Reading a nanobody interface with a heme NO-binding domain

An arginine sits just after the first residue of the target, a heme NO-binding domain-containing protein from Arcobacteraceae, placing a positive charge beside a largely hydrophobic set of helices. We follow a nanobody against this site, comparing each mutant with the baseline, the best design so far. All structures are predicted, and every effect on binding is judged from those models rather than measured.

Target sequence: MRGVIFTEMIEFVEEALGYEVADKMIEKAHLDNGGAFSQGGNYPFDQMVKMLTALSEITGKPPHELLFIFGEHLFSILVKLYGKDIKNAGSALDFIDSVEEYVHVEVKKLYPDADLPKFTTEEKDENHLVLVYESNKKLESFAKGLITACGKFFNEPLNVNDEIINETPHQVRFTITRV

Starting nanobody, numbered sequentially rather than by an antibody scheme: QVQLQESGGGLVQAGGSLRLSCAASGNIRFLFEMGWYRQAPGKERELVASIFVNGGINYADSVKGRFTISRDNAKNTVYLQMNSLKPEDTAVYYCAAENFLLVIIYPPDEDELDYWGQGTQVTVSS

The two are predicted to dock like this:
């Protein structure tokens, strides 16, 4: 996992919950580097699990709720950096579909042998998008946060329903509908 | 597909200067990190300098104060100004880039930069 994800999470906790909570999270997580992430570094995914577990214990919120909130936060960073390019998609559903198509093409070429998350479009129209998410990391709450924030950015509220459709491999169907 | 095209390499005497350029083309939306790596014969590839779209910059200790990285986000081009060149700076210099959507979509498995150029030779003679 790239270091920018860790630094954004720490910064988000500092902004939302204060420096004391962020320091407690880092201390409680027992991170290999003591929280000294660099934006360009690469770090094991289990360090993120340790941070989320610590934050969950401190806040009393379940990890899936924290992942949803963090997904929303990361989409706001995408908007800050690339808002014009996102808006050029024309709608939230068109942007989300364009990301799925990009991920399908580019990631298969770059990482043909890796165990990567998969998105597959089952259905698409003007008001409806059905995606299947496949990953052994179980990051569907994070994806749901990104999708929800995308709808808000376009001023197009989205209803996002998630359903586990297979356990091995872990597969989640997102039914995304314009309200 | 992102294509990275390096230019500006060549032969230079010690104490001289070169400016490398790397232009990104193709599917270049959401480029986040761009940077320079180098590999001398018989050595591992090492970071020289990297620059992020948010303005963050990293330098290798061996080039601090001599090299300057800059980025033109409108042109998706990164530059490396190399001053006070030494024979030990002799290497193939590679441009590399990473896409922020891949950083977000693959949070559990982001171990290396996504895109690499073919490299440009820099030779510093004494």
């Amino acid at each position: 996992m790239r270091g920018v994800i860790f630094t954004e999470m720490i910064e988000f906790v500092e902004e939302a919950l204060g420096y004391e909570v962020a320091d407690k999270m880092i201390e409680k997580a027992h991170l290999d580097n003591g929280g000294a992430f660099s934006q360009g570094g690469n770090y094991p995914f289990d360090q993120m699990v340790k941070m989320l577990t610590a934050l969950s214990e401190i806040t009393g919120k379940p990890p899936h709720e924290l992942l949803f909130i963090f997904g929303e936060h990361l989409f706001s960073i995408l908007v800050k950096l690339y808002g014009k390019d996102i808006k050029n998609a024309g709608s939230a559903l068109d942007f989300i579909d364009s990301v799925e198509e990009y991920v399908h093409v580019e990631v298969k070429k770059l990482y043909p042998d890796a165990d990567l998350p998969k998105f597959t479009t089952e259905e698409k129209d003007e008001n409806h998008l059905v995606l299947v998410y496949e990953s052994n990391k179980k990051l569907e709450s994070f994806a749901k946060g990104l999708i929800t924030a995308c709808g808000k950015f376009f001023n197009e509220p989205l209803n996002v329903n998630d359903e586990i459709i297979n356990e091995t491999p872990h597969q989640v169907r997102f039914t995304i509908t314009r309200v | 597909q992102v294509q990275l095209q390096e230019s500006g390499g060549g032969l230079v005497q010690a104490g001289g200067s070169l400016r490398l350029s790397c232009a990104a083309s193709g599917n270049i939306r959401f480029l986040f990190e761009m940077g320079w790596y180098r590999q001398a014969p018989g050595k591992e590839r090492e970071l020289v300098a990297s620059i992020f779209v948010n303005g963050g910059i990293n330098y290798a200790d061996s080039v601090k104060g001599r090299f300057t990285i800059s980025r033109d986000n409108a042109k998706n081009t990164v530059y490396l100004q190399m001053n006070s060149l030494k024979p030990e700076d002799t290497a193939v210099y590679y441009c590399a880039a990473e896409n922020f959507l891949l950083v977000i979509i693959y949070p559990p498995d982001e171990d290396e930069l996504d895109y690499w150029g073919q490299g440009t030779q820099v030779t510093v003679s004494s």

We begin with L101R in the binder's CDR3, where leucine rests against target Leu78 and Val99. Scored against the target, this mutant shows a large predicted loss in affinity. The model cannot place it reliably, probably because a charge is costly to bury among hydrocarbon side chains.

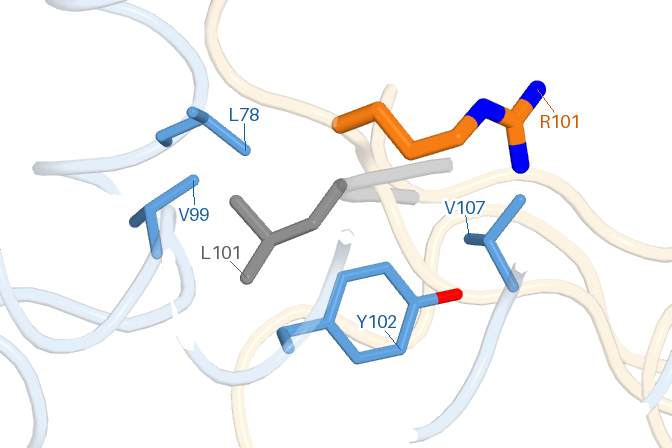
L101R near target Leu78, Val99, Tyr102 and Val107, with the old side chain gray, the new one orange and target residues blue. Only one of the repeated predictions is pictured each time, with dashes for its possible hydrogen bonds; the text follows the consensus of the predictions, so the two can differ.

F30I and F32Q change CDR1, where Phe30 meets target Tyr82 and Phe95, and Phe32 meets target Val4 and Leu81. Think of the pair as a major downgrade to predicted binding. No dependable pose emerges. Removing two rings plausibly weakens hydrophobic packing, but we cannot divide the blame.

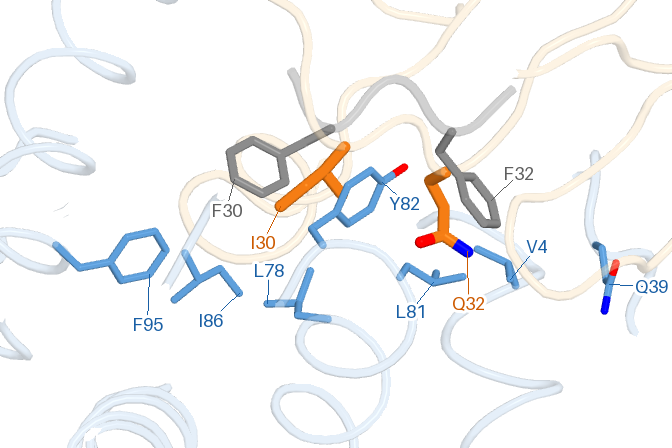
F30I and F32Q with target Val4, Leu81, Tyr82 and Phe95.

F30L alters the same ring and comes with D111V, at a CDR3 aspartate that makes a backbone hydrogen bond with target Asn42. The expected effect on affinity is detrimental. Again the pose is uncertain, and either substitution could be responsible.

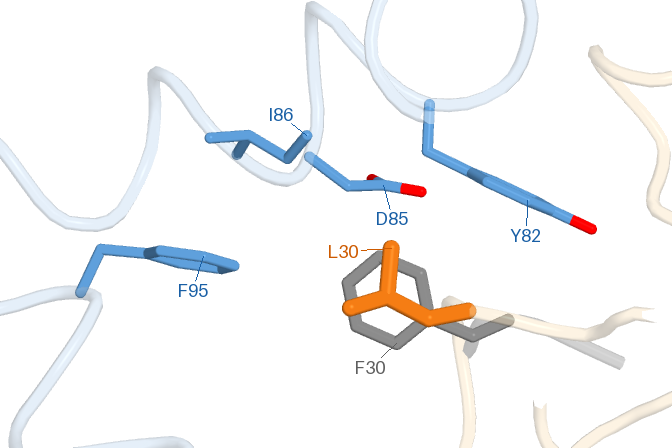
F30L with target Tyr82, Asp85, Ile86 and Phe95.

E112P replaces a CDR3 glutamate that only grazes target Asn42 and Tyr111. This mutant shows a predicted gain in affinity and becomes the baseline. Proline lies against target Tyr111 and makes a backbone hydrogen bond with it, although binder Gln1 and Phe32 lose some packing. The rigid ring may hold the loop in a useful shape.

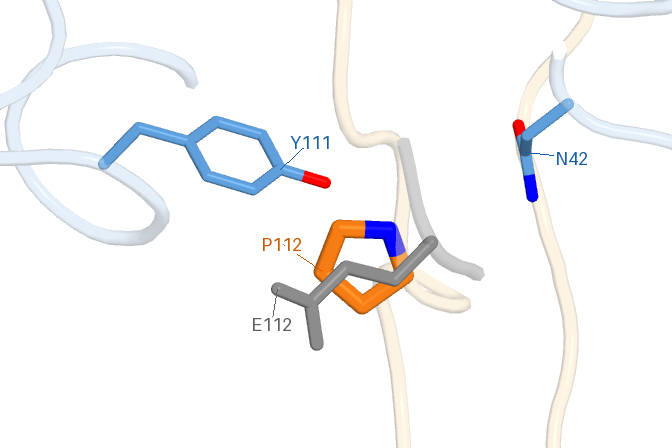
E112P with target Asn42 and Tyr111.

F100L and Y106F both trim CDR3 aromatics. Phe100 touches target Leu78, Leu81 and Tyr82, while Tyr106 touches target Val103, Val107 and Pro117. Think of this as a neutral pair for predicted binding, so the baseline stays. Phe106 keeps the same partners, Leu100 no longer reaches target Leu81, and contacts elsewhere come and go. A neutral total can hide opposing effects.

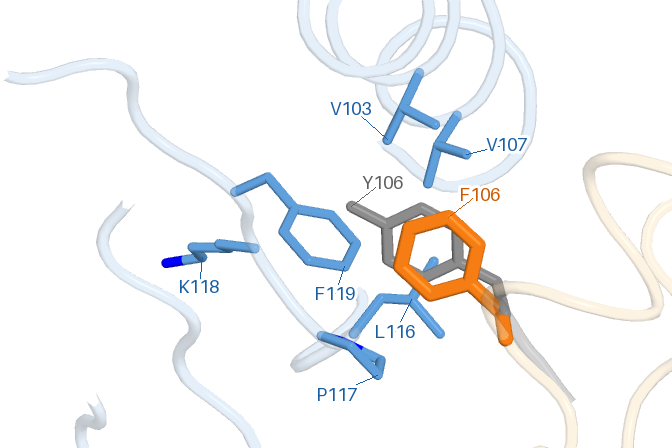
Y106F with target Val103, Val107, Pro117 and Phe119.

L102V shortens a CDR3 leucine that leans on target Val103. The modelled effect on affinity is detrimental. Valine merely brushes target Val107, and binder Phe52 loses touch with target Gly40. The position seems to need a longer reach.

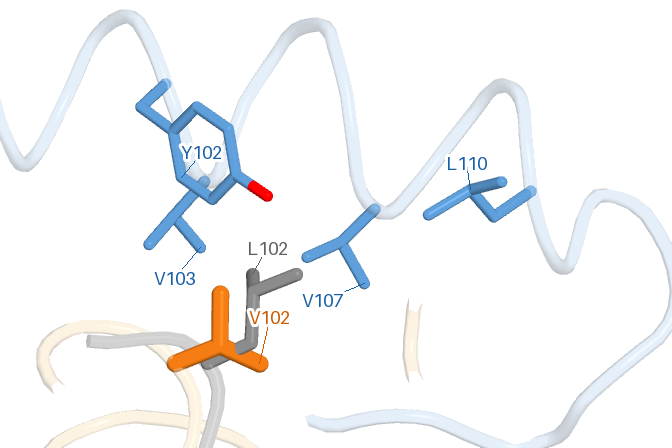
L102V with target Tyr102, Val103, Val107 and Leu110.

F30T changes binder Phe30 alone, which in this baseline contacts target Tyr82, Asp85, Ile86 and Phe95. The predicted loss in affinity is large, and the complex cannot be modelled with confidence. Small, polar threonine probably cannot cover this patch. The earlier isoleucine and leucine mutants fit a preference for a ring, though both carry second substitutions.

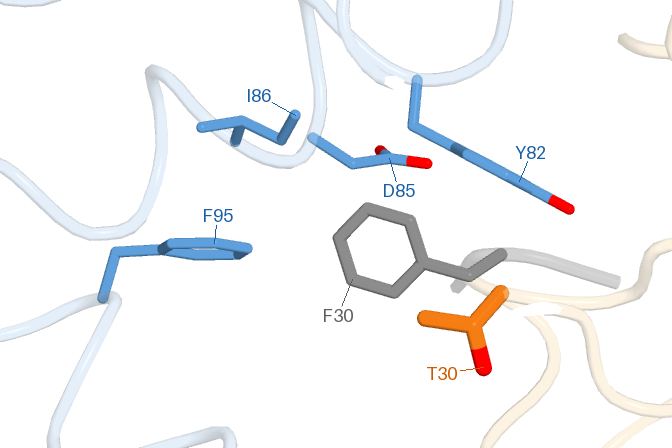
F30T with target Tyr82, Asp85, Ile86 and Phe95.

Y106F, now by itself, removes the hydroxyl from the ring beside target Val103, Val107 and Pro117. Think of it as an upgrade to predicted binding, and we carry it forward. Phenylalanine keeps those neighbours and adds target Phe119, suggesting that this pocket prefers a nonpolar ring. In hindsight, F100L may have cancelled this benefit.

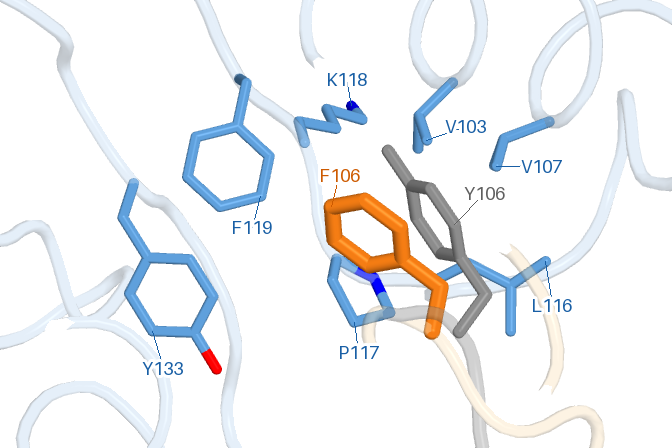
Y106F with target Val103, Val107, Pro117, Phe119 and Tyr133.

F100P replaces the CDR3 ring that currently sits against target Ile77, Leu78 and Tyr82. The expected effect on affinity is strongly detrimental, with no trustworthy pose. Since leucine is tolerated here alongside Y106F, proline's short reach and backbone restraint are likelier causes than lost aromaticity alone.

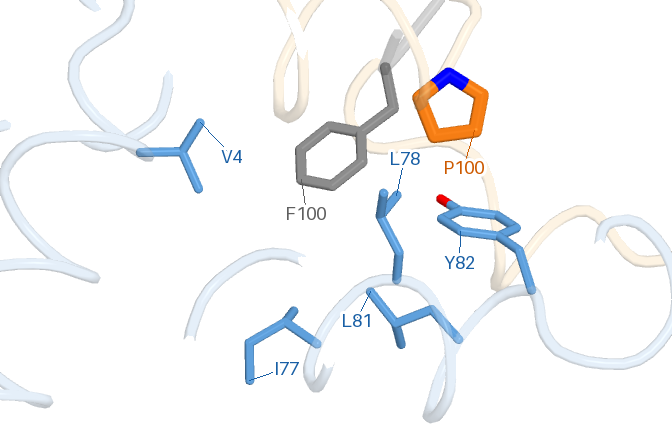
F100P with target Ile77, Leu78, Leu81 and Tyr82.

E33Q neutralizes the CDR1 glutamate that forms a salt bridge with target Arg2. Scored against the target, it gives a predicted loss in affinity. Glutamine only skims target Arg2 and Gly40. Binder Asp114 takes up a salt bridge with the arginine, but apparently does not compensate. Because glutamine is nearly the same size as glutamate, charge is the likely difference.

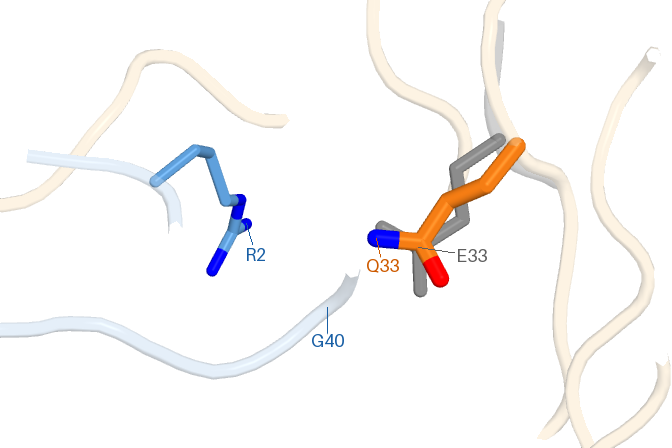
E33Q with target Arg2 and Gly40.

F106Y restores the hydroxyl near target Val103, Val107, Pro117 and Phe119, while L113Y enlarges a CDR3 leucine that hardly meets target Arg2. Think of the combination as a downgrade to modelled binding. Tyr106 gains target Lys118 and a hydrogen bond to the backbone of target Pro117 but loses target Phe119, and Tyr113 finds no lasting partner. Both may contribute, and a new hydrogen bond evidently guarantees nothing.

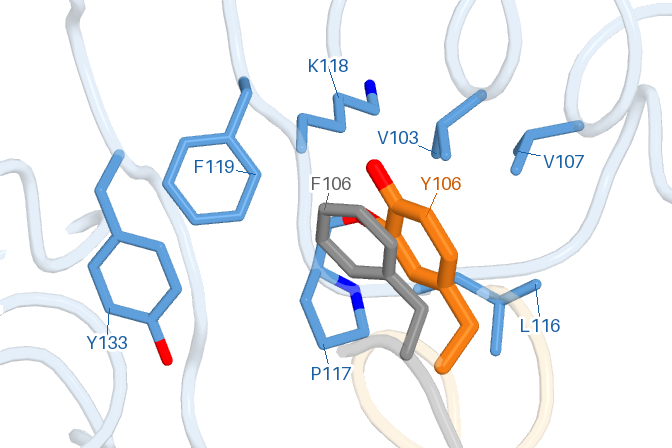
F106Y with target Val103, Val107, Pro117, Lys118 and Phe119.

L102M and D114N change CDR3 residues that touch target Val103 and Leu110, respectively. No effect on affinity is expected, and the baseline stays. Methionine extends to target Glu106 and Val107 while keeping Val103, whereas asparagine has only glancing contact with target Leu110 and Tyr111. This fits a need for length at binder position 102, though the substitutions could offset each other.

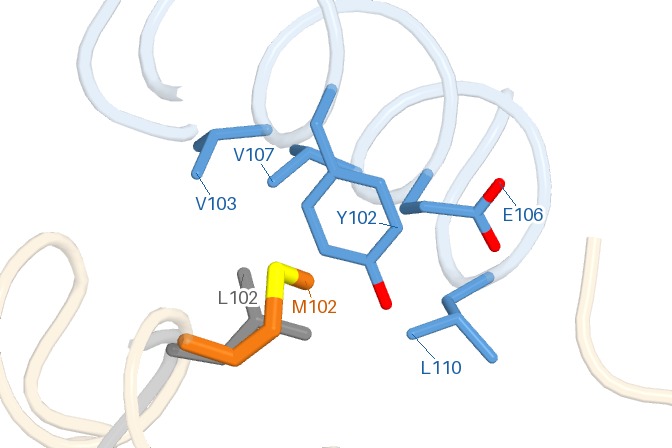
L102M with target Tyr102, Val103, Glu106 and Val107.

E98Y and N99M remove two polar CDR3 contacts, a salt bridge to target Arg2 and a hydrogen bond to target Tyr102. This mutant shows a large predicted loss in affinity and has no reliable placement. Hydrophobic bulk probably cannot replace these specific pairings, but neither is tested separately.

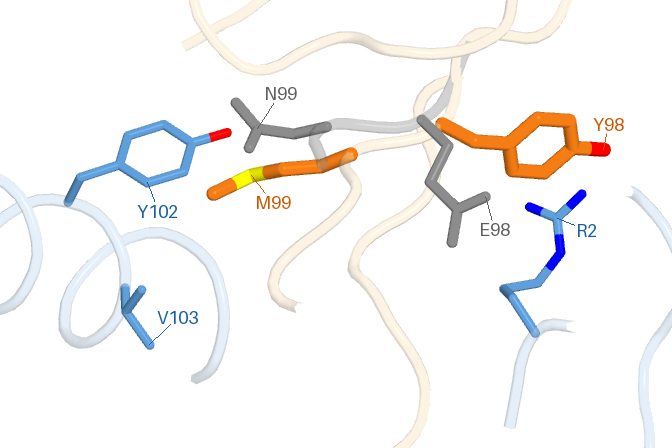
E98Y and N99M laid onto the baseline's pose, with target Arg2, Tyr102 and Val103.

L113I moves the branch point of the binder leucine that lightly brushes target Arg2. Think of it as a downgrade to predicted binding. Isoleucine grazes target Tyr111 instead, while binder Pro112 gains contacts and binder Phe32 loses target Gln39. These shifts do not clearly explain the result.

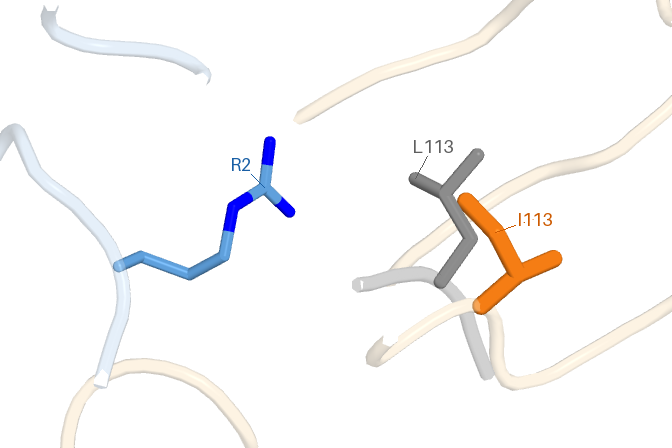
L113I with target Arg2.

N58E changes a CDR2 residue with no consistent target contact, and D114F changes the aspartate beside target Leu110. The predicted effect on affinity is beneficial, and both join the baseline. Glu58 hydrogen-bonds to the backbone of target Gln39 and Gly40. Phe114 lies against target Arg2 and makes a backbone hydrogen bond with target Tyr111. Glutamate's extra reach and a possible cation–pi interaction could each help, but their shares are unknown.

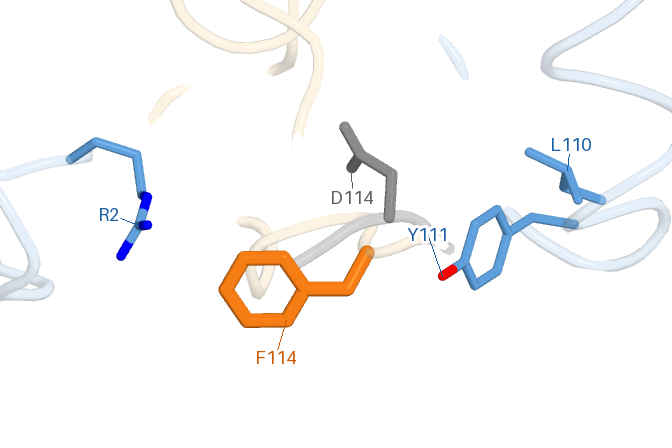
D114F with target Arg2, Leu110 and Tyr111.

P108S and D109A alter neighbours in CDR3. Pro108 touches target Met1, Phe45 and Lys137 and shares a backbone hydrogen bond with Met1. Asp109 bonds to the backbone of target Phe45 and forms a salt bridge with target Lys137. This mutant shows a predicted gain in affinity, and we keep both substitutions. Ser108 retains target Phe45 and Lys137, Ala109 takes over the bond to target Met1, and binder Phe32, Phe100 and Leu101 gain packing while Val53 and Ile104 lose some. The loop may settle better despite losing a salt bridge, though neither substitution is isolated.

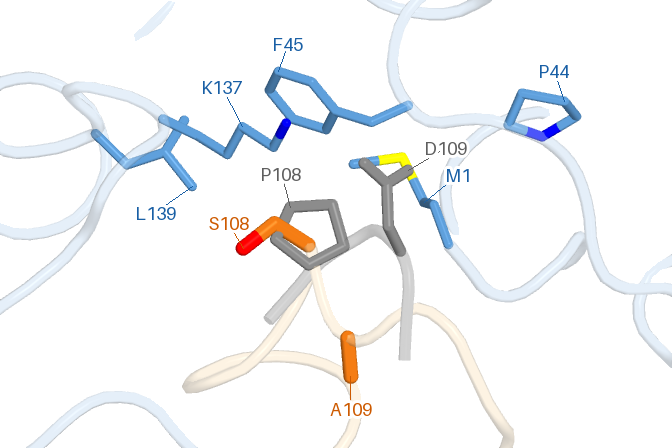
P108S and D109A with target Met1, Phe45 and Lys137.

That mutant is the best overall, carrying N58E, Y106F, P108S, D109A, E112P and D114F. It is predicted to bind far better than the starting nanobody, with a confidently modelled interface.

Final sequence: QVQLQESGGGLVQAGGSLRLSCAASGNIRFLFEMGWYRQAPGKERELVASIFVNGGIEYADSVKGRFTISRDNAKNTVYLQMNSLKPEDTAVYYCAAENFLLVIIFPSAEDPLFYWGQGTQVTVSS

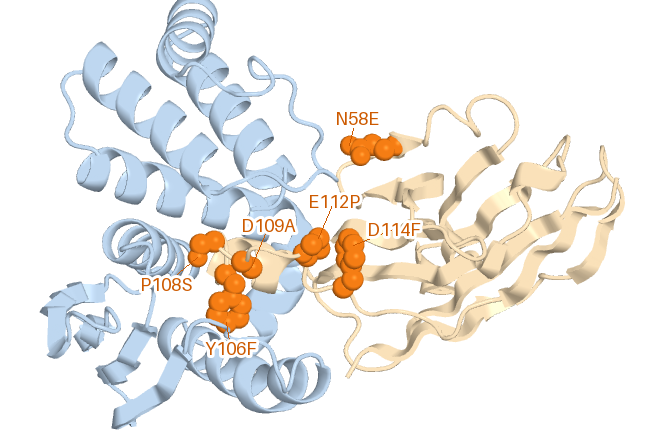
The whole final complex, with the target pale blue, the binder pale orange and side chains that differ from the start as orange spheres.

For this target, the predictions favor large hydrophobic side chains against the helices. On the binder, that means phenylalanine at 30 and 106, a bulky nonpolar residue at 100, leucine at 101 and a long nonpolar side chain at 102. Around this core, they favor Glu33 and probably Glu98 facing target Arg2, probably Asn99 facing target Tyr102, and Pro112 followed by Leu113. Binder Glu58 with Phe114, and Ser108 with Ala109, are supported only as pairs. The models argue against a charge at binder position 101, proline at 100, smaller side chains at 30 or 102, a hydroxyl on the ring at 106, and neutralizing Glu33.